Substitutions in a nanobody against Ubiquitin-related modifier 1

The target is Ubiquitin-related modifier 1 from Pleosporineae: MSDDATIPITIEFSGGLEILFANQKKYNLSLPTKDESGEPATVAFLVRYLCDHIMKDPRKELFVLDDTVRPGILVLINEADWELEGEDKYQVQKDDHIMFVSTLHGG

The starting nanobody, numbered sequentially along its chain, is: QVKLEESGGGLVQAGGSLRLSCAASERIDGEAIYAWFRQAPGAEREFVAVIISEYDEPYYADSVKGRFTISRDNAKVTVYLQMNNLKREDTAVYFCAVYVVYEDGGGPTSSYYWGQGTQVTVSS

The two are predicted to dock like this:
Amino acid sequence: MSDDATIPITIEFSGGLEILFANQKKYNLSLPTKDESGEPATVAFLVRYLCDHIMKDPRKELFVLDDTVRPGILVLINEADWELEGEDKYQVQKDDHIMFVSTLHGG
Amino acid sequence: QVKLEESGGGLVQAGGSLRLSCAASERIDGEAIYAWFRQAPGAEREFVAVIISEYDEPYYADSVKGRFTISRDNAKVTVYLQMNNLKREDTAVYFCAVYVVYEDGGGPTSSYYWGQGTQVTVSS
């Protein structure tokens, strides 16, 4: 298997986060299986990937704070709260469905 | 500290309905995400439904779409889960959760508040 291998996943945004991603709520992505250091791709890597390659809005602070998902965003991995799955250390698997829900408003 | 108390669980025949309620000990205004999760014996807690307070925008797990409805009553500090056409696989302890963002000058922080759970048992 080459180091360029990817896996298909589904990403979903709700609660206004889709504004950062061209108002598209659902993305079918081919995620690299390894991060920049050659380690298995985790949610931490996925979040960087979304910011670097998918996000169209410059306001990254509405999604990421202190190198992790901004407080106030609910993260669901295959309909489980990511805290049960290891949070940003969860290794992303083929066909994962990962959803980010926020209360994104000028609040 | 916000405390949550679920009620409305019980034993029901398949095809029946139940309405779960989640009462909070104090008003939760502003930016909050209200959710229901469930946990069957021997399984991990799984997502059921979520509603976002400012826009009343609901989202549901695929297994309950079209059968369950989440709603809230801001005046009574209560979140509801209307469960229709119940199936044996819906048997679980149901937990109410509220995800609240606090901003106090040191930057945003968040807290999840969880209820004790209420048992729903669907008989064949």
């Amino acid at each position: 298997m080459s180091d360029d291998a990817t896996i298909p996943i589904t990403i979903e945004f709700s609660g206004g986060l889709e504004i950062l991603f061209a108002n598209q709520k659902k993305y079918n992505l081919s995620l690299p299986t390894k991060d920049e250091s050659g380690e298995p791709a985790t949610v931490a890597f996925l979040v960087r990937y979304l910011c670097d390659h998918i996000m169209k809005d410059p306001r990254k602070e509405l999604f990421v704070l202190d190198d992790t998902v901004r407080p106030g965003i609910l993260v669901l991995i295959n309909e489980a709260d990511w805290e049960l799955e290891g949070e940003d250390k969860y290794q992303v698997q083929k066909d994962d469905h990962i959803m980010f829900v926020s209360t994104l408003h000028g609040g | 500290q916000v405390k949550l108390e679920e009620s409305g669980g019980g034993l029901v025949q398949a095809g029946g309905s139940l309405r779960l309620s989640c009462a909070a000990s104090e008003r939760i205004d502003g930016e909050a995400i209200y959710a229901w999760f469930r946990q069957a014996p021997g399984a991990e807690r799984e997502f059921v439904a979520v509603i976002i307070s400012e826009y009343d925008e609901p989202y549901y797990a695929d297994s309950v779409k079209g059968r369950f409805t989440i709603s809230r009553d801001n005046a009574k500090v209560t979140v509801y889960l209307q469960m229709n056409n119940l199936k044996r696989e819906d048997t679980a302890v149901y937990f109410c959760a509220v995800y609240v963002v606090y901003e106090d000058g040191g930057g945003p922080t968040s807290s999840y508040y969880w209820g004790q759970g209420t048992q729903v048992t669907v008989s064949s």

All structures and binding effects described here come from computation rather than measurement.

The mutant I52V, in CDR2, scores above the starting design. Ile52 lies against the target's Val101 and Thr103, while valine, one carbon smaller, keeps only the Thr103 contact. A compact side chain may fit more comfortably here, though the contacts alone do not explain the gain. Val52 is carried forward.

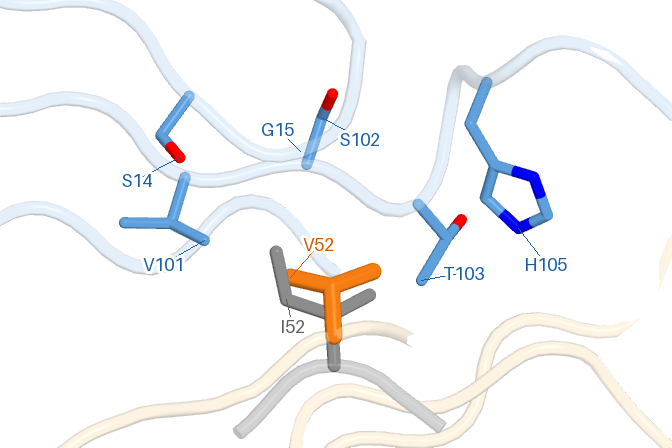
I52V near target Val101 and Thr103, with the old side chain in gray, the new one in orange and target residues in blue. Throughout, dashed lines are the polar contacts of just the one model drawn; some don't hold up in repeat predictions, and the text doesn't count them.

In CDR1, I33A is predicted to impair binding greatly. Ile33 spans a patch formed by the target's Leu74, Val101, Ser102 and Thr103, and alanine reaches only Thr103. Elsewhere, the binder's Tyr99 gains hydrogen bonds to the backbone of target Gly72 and Ile73, and its Tyr112 meets target Leu74. These apparently cannot make up for uncovering the hydrophobic patch, and Ile33 stays.

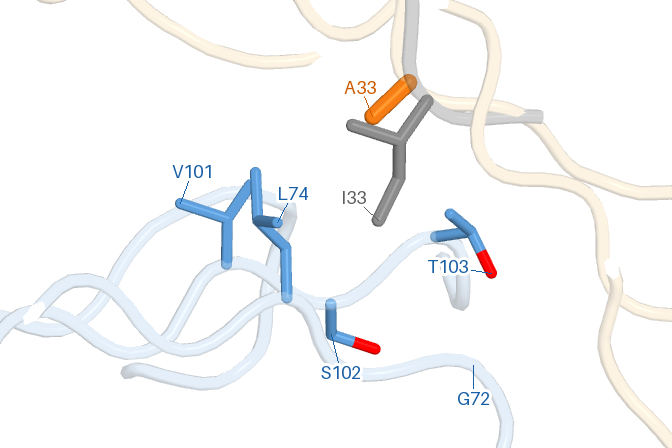
I33A with target Leu74, Val101, Ser102 and Thr103.

With I33E at the same position, predicted affinity is far lower than for the best design so far. The mutant cannot be placed reliably on the target, so its contacts are unknown. A likely reason is that a carboxylate is costly to remove from water, and the target's Leu74 and Val101 offer it no polar partner in return.

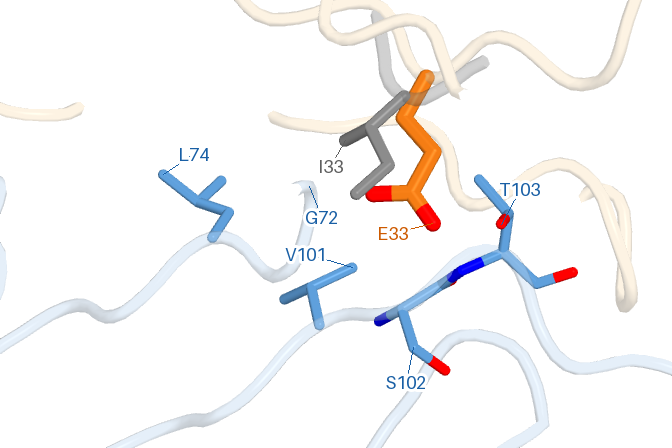
I33E laid onto the earlier design's pose, near target Leu74, Val101 and Thr103.

The CDR1 substitution E31S leaves predicted binding about the same. Both glutamate and serine rest against the target's Thr103, which suggests that this contact needs neither the length nor the charge of Glu31. With no clear gain, serine is not adopted.

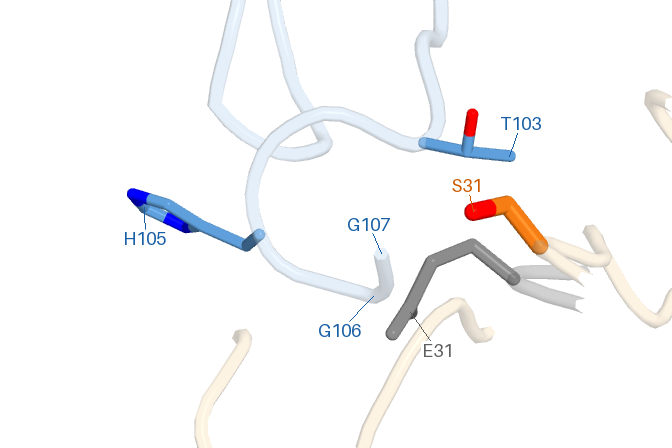
E31S beside target Thr103 and His105.

Combining I33T with V52L is computed to be strongly unfavorable. The binder's Ile33 and Val52 both touch target Thr103, with Ile33 also covering the adjacent hydrophobic patch, but the double mutant has no dependable modelled arrangement. Threonine brings a hydroxyl to a nonpolar site, and leucine adds bulk where a smaller residue has just scored higher. Either could be responsible, and both are dropped.

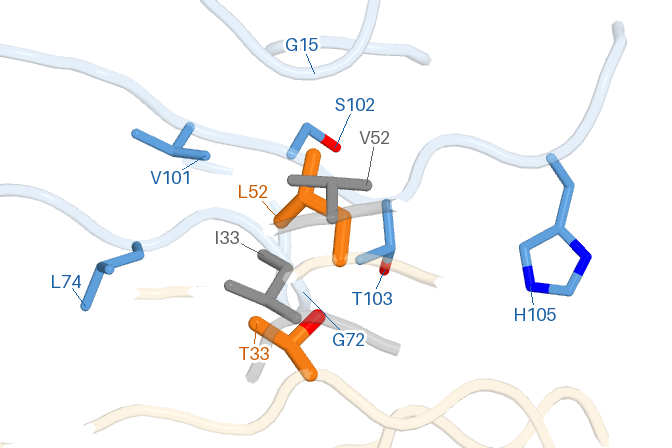
I33T and V52L near target Leu74, Val101 and Thr103.

A mutant carrying Y59F in CDR2 and V101I in CDR3 scores below the best design so far. Phe59 keeps the tyrosine's contacts with target Glu12 and Met99, though it has no hydroxyl to offer the glutamate. The binder's Ile101 still meets target Gly72 and now also reaches Thr103. Meanwhile, the binder's Phe37 loses target Asp81 and its Ser110 loses target Pro71. The interface may have shifted, but the cost cannot be assigned to one substitution.

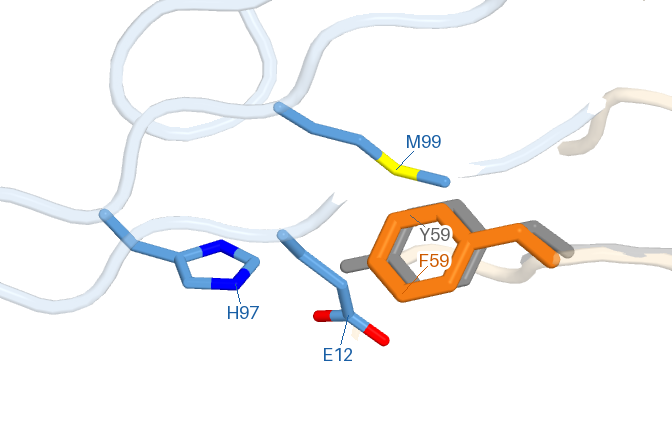
Y59F with target Glu12, His97 and Met99.

Predicted affinity is lower when E103Q and Y112F are made together in CDR3. The binder's Glu103 forms a salt bridge with target Arg70, which neutral glutamine only grazes. Tyr112 hydrogen-bonds to the backbone of target Gly72, whereas phenylalanine lacks the hydroxyl and just brushes target Asp81. The binder's Pro108 also parts from target Leu65. With two polar links removed at once, this mutant cannot show which matters more.

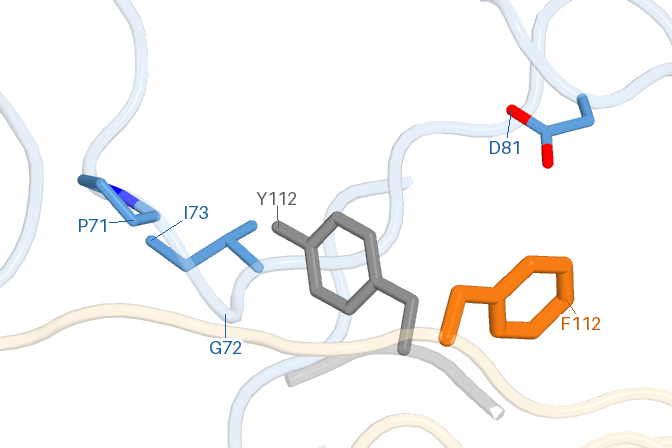
Y112F near target Pro71, Gly72, Ile73 and Asp81.

Y99E, also in CDR3, is predicted to impair binding severely. The binder's Tyr99 sets its ring against target Leu74 and hydrogen-bonds to target Asp81, while the glutamate mutant yields no trustworthy complex. Glutamate would plausibly clash in character with both neighbors, putting a negative charge beside a hydrophobic side chain and another acid. The substitution is set aside.

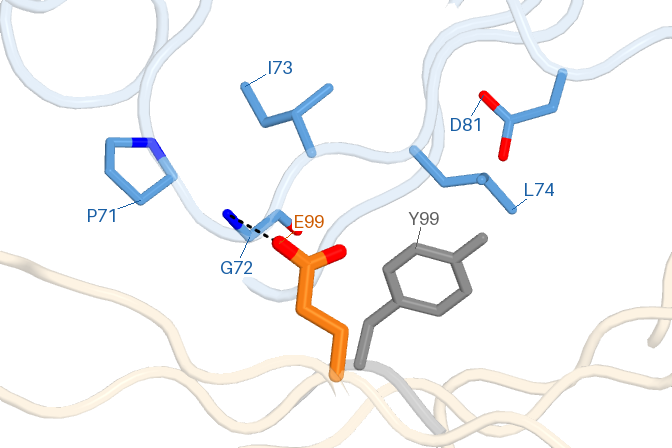
Y99E near target Gly72, Ile73, Leu74 and Asp81.

Pairing I33G in CDR1 with G107K in CDR3 is computed to be unfavorable. Glycine gives up the broad coverage of Ile33, retaining only a faint contact with target Thr103. The binder's Gly107 has no consistent partner, and lysine there merely skims target Asp66. Other contacts rearrange: the binder's Glu31 moves from target Thr103 to Leu104, its Glu57 gains a salt bridge with target Lys25, its Ala61 meets target Glu79, and its Phe37 leaves target Leu76. The decline fits the other replacements of Ile33, although the lysine's share is unknown.

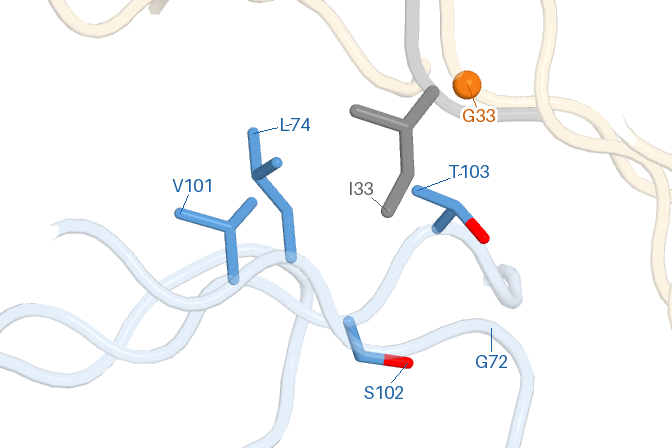
I33G with target Leu74, Val101, Ser102 and Thr103.

The CDR2 mutant D56E scores about level with the best design so far. Asp56 only skirts the target's Gly15 and Gly16. The longer glutamate hydrogen-bonds to the Gly15 backbone and lies against Gly15 and His105, but it also approaches the target's Glu18. Repulsion between the two acids may cancel the benefit of the new contacts, and Asp56 is retained.

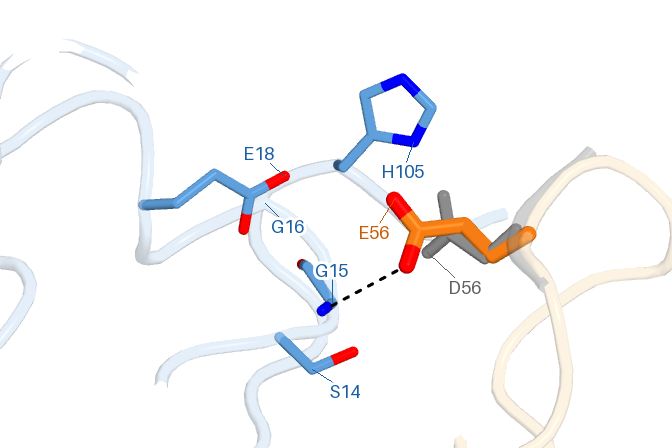
D56E near target Gly15, Gly16, Glu18 and His105.

On its own, Y112F lowers predicted affinity. The hydrogen bond to the backbone of target Gly72 disappears, leaving the ring in marginal contact with target Glu83. Since only a hydroxyl is removed, position 112 appears to benefit from a polar interaction with the target. This substitution could also be enough to account for the decline seen when it accompanied E103Q.

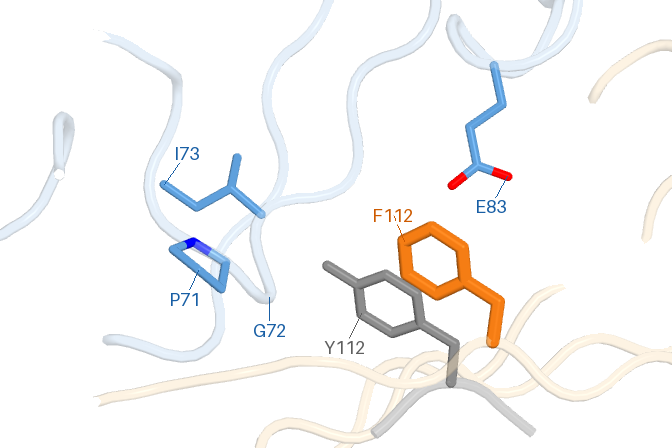
Y112F with target Pro71, Gly72, Ile73 and Glu83.

Together, V52Q and S53H in CDR2 are predicted to impair binding. Gln52 exchanges valine's contact with target Thr103 for one with target Val101 and a hydrogen bond to target Ser14. His53 sits loosely by target Thr103 and His105, much as serine does by His105. A longer, polar residue may suit position 52 poorly despite the added hydrogen bond, but its effect is not separated from that of the histidine.

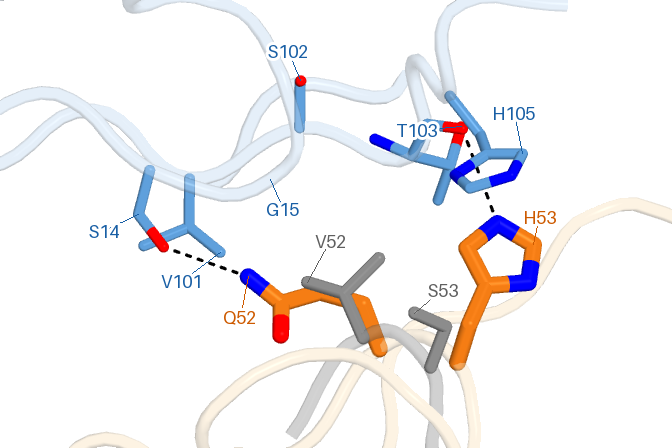
V52Q and S53H near target Ser14, Val101, Thr103 and His105.

The mutant with E31D in CDR1 and Y112K in CDR3 scores far above the best design so far. Asp31 preserves the glutamate's contact with target Thr103. Lys112 gives up the tyrosine's hydrogen bond to target Gly72 and forms salt bridges with target Asp81 and Glu83. A flexible, positively charged side chain is a natural match for this pair of acids and offers a plausible explanation, although neither substitution is tested alone. Both are carried forward.

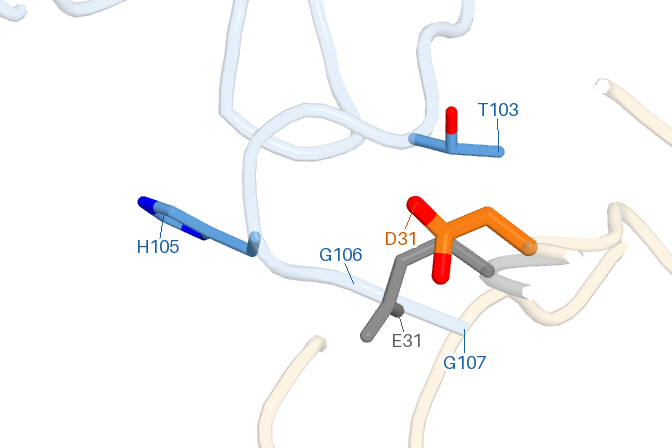
E31D beside target Thr103 and His105.

On this new background, D31T is computed to be unfavorable. Threonine keeps the contact with target Thr103 and adds a hydrogen bond to it, but the binder's Val52 loses its own contact with that residue. The new bond may come at the expense of packing nearby, which illustrates why a substitution is judged across the whole interface. Asp31 stays.

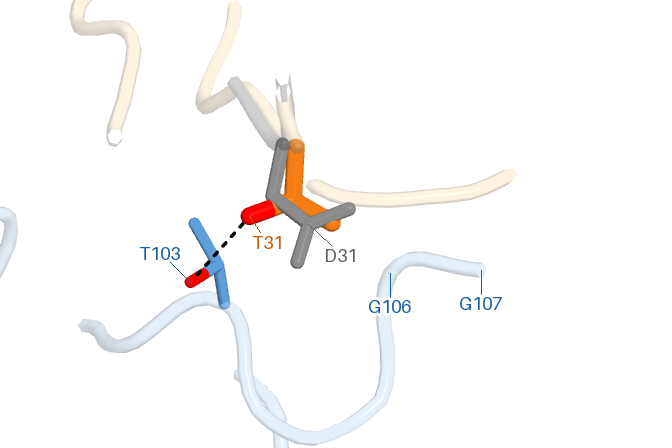
D31T with target Thr103, Gly106 and Gly107.

Predicted affinity falls with the pair V52T and P108L. Thr52, similar to valine in shape, still meets target Thr103. In CDR3, Pro108 nestles against target Leu65, Arg70 and Pro71, whereas leucine keeps only Arg70. Also lost are the hydrogen bond from the binder's Asp56 to target His105 and the salt bridge from its Glu103 to target Arg70. Proline's rigid ring may help hold the loop in position, though the hydroxyl at position 52 could contribute to the decline too.

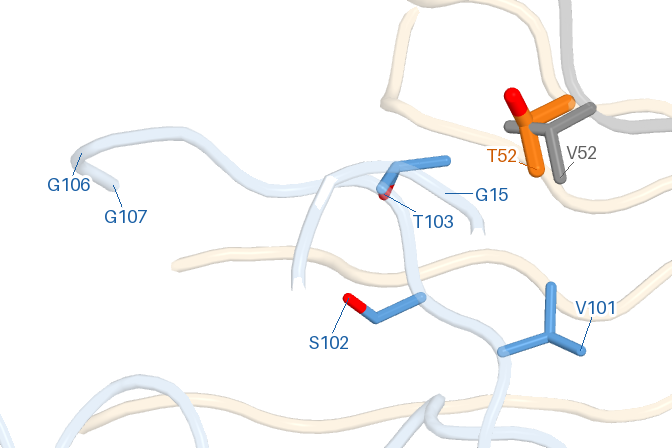
V52T near target Val101, Ser102 and Thr103.

S111D in CDR3 is computed to be roughly neutral. Neither serine nor aspartate makes a lasting contact with the target, so the added charge probably has little to interact with, even though it sits next to the binder's Lys112 in sequence. Ser111 is kept.

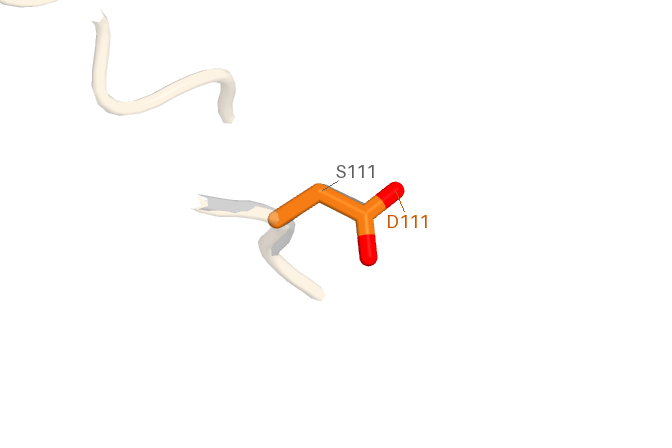
S111D, with no target residue close enough to be drawn.

The mutant V52W scores far below the best design so far. In place of valine's contact with target Thr103, tryptophan spreads over target Ser14, Gly15 and Val101 and hydrogen-bonds to the backbone of target Ser102. The large ring may crowd the site and keep the two surfaces from settling together. This reading agrees with valine scoring above isoleucine, and the result shows that more contacts need not mean higher predicted affinity.

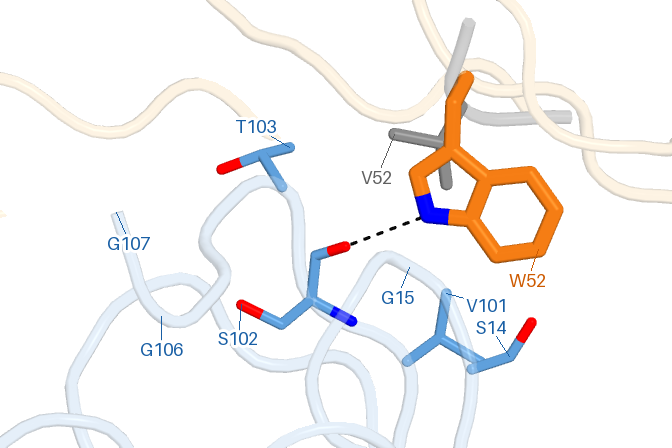
V52W with target Ser14, Gly15, Val101, Ser102 and Thr103.

Making S53G and E103D together changes predicted affinity very little. The binder's Ser53 is only in light contact with target Gly106 and Gly107, so glycine has little to lose. The shorter Asp103 no longer forms the salt bridge to target Arg70. That bridge therefore seems dispensable in this setting, unless the glycine compensates for it. Neither substitution is adopted.

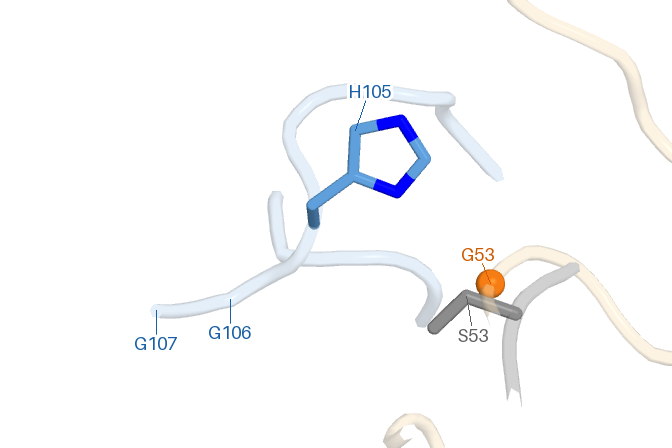
S53G near target His105, Gly106 and Gly107.

Y99L in CDR3 is predicted to improve binding. Tyrosine touches target Leu74 and hydrogen-bonds to target Asp81. Leucine forgoes that bond but fits against target Gly72, Ile73 and Leu74. A branched hydrocarbon seems to suit this largely nonpolar stretch, consistent with the steep drop for glutamate, and Asp81 already has a partner in the binder's Lys112. Leu99 is carried forward.

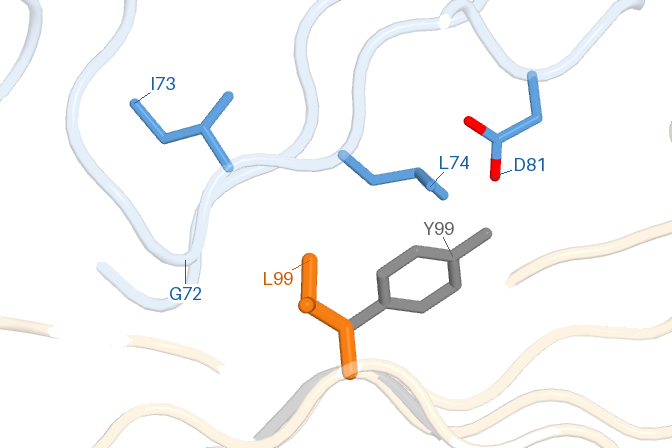
Y99L with target Gly72, Ile73, Leu74 and Asp81.

The best design overall combines E31D, I52V, Y99L and Y112K. It scores far above the starting nanobody, and its interface is modelled with confidence. Its sequence is: QVKLEESGGGLVQAGGSLRLSCAASERIDGDAIYAWFRQAPGAEREFVAVIVSEYDEPYYADSVKGRFTISRDNAKVTVYLQMNNLKREDTAVYFCAVLVVYEDGGGPTSSKYWGQGTQVTVSS

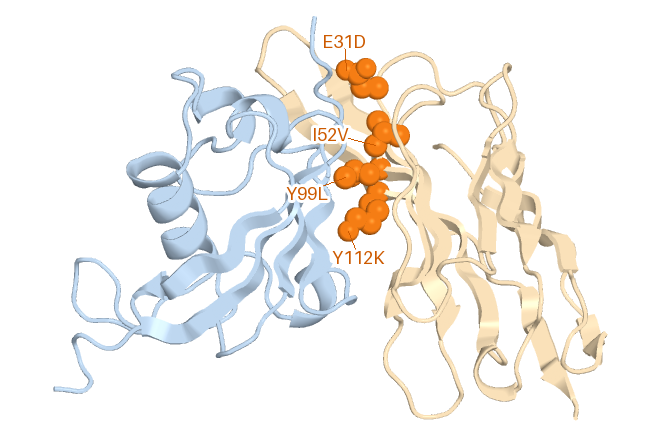
The whole final complex, with the target in pale blue, the binder in pale orange and the side chains that differ from the start as orange spheres.

For this target, the predictions favor hydrophobic side chains of the right size at the center of the interface. The binder's Ile33 covers target Leu74, Val101, Ser102 and Thr103, and every mutant that replaces it scores lower. Leucine is the preferred residue among those tried at binder position 99, against target Gly72 to Leu74, and compact valine is preferred at position 52, beside target Thr103. The binder's framework residues Phe37 and Phe47 add contacts with target Leu76, though they are never varied.

Around that center, the predictions favor well-matched polar partners. Lysine at binder position 112 pairs with target Asp81 and Glu83, and comes with the largest gain, shared with aspartate at position 31. Tyr59, Val101 and Pro108 of the binder are reasonable to keep, although the evidence for each comes from a double mutant. Binder positions 53, 56, 103 and 111 appear more tolerant of the modest changes tried. The computed results argue against acids at binder positions 33 and 99, a smaller residue at 33, a bulky one at 52 and a nonpolar ring at 112, and against adding a hydrogen bond at the cost of good packing.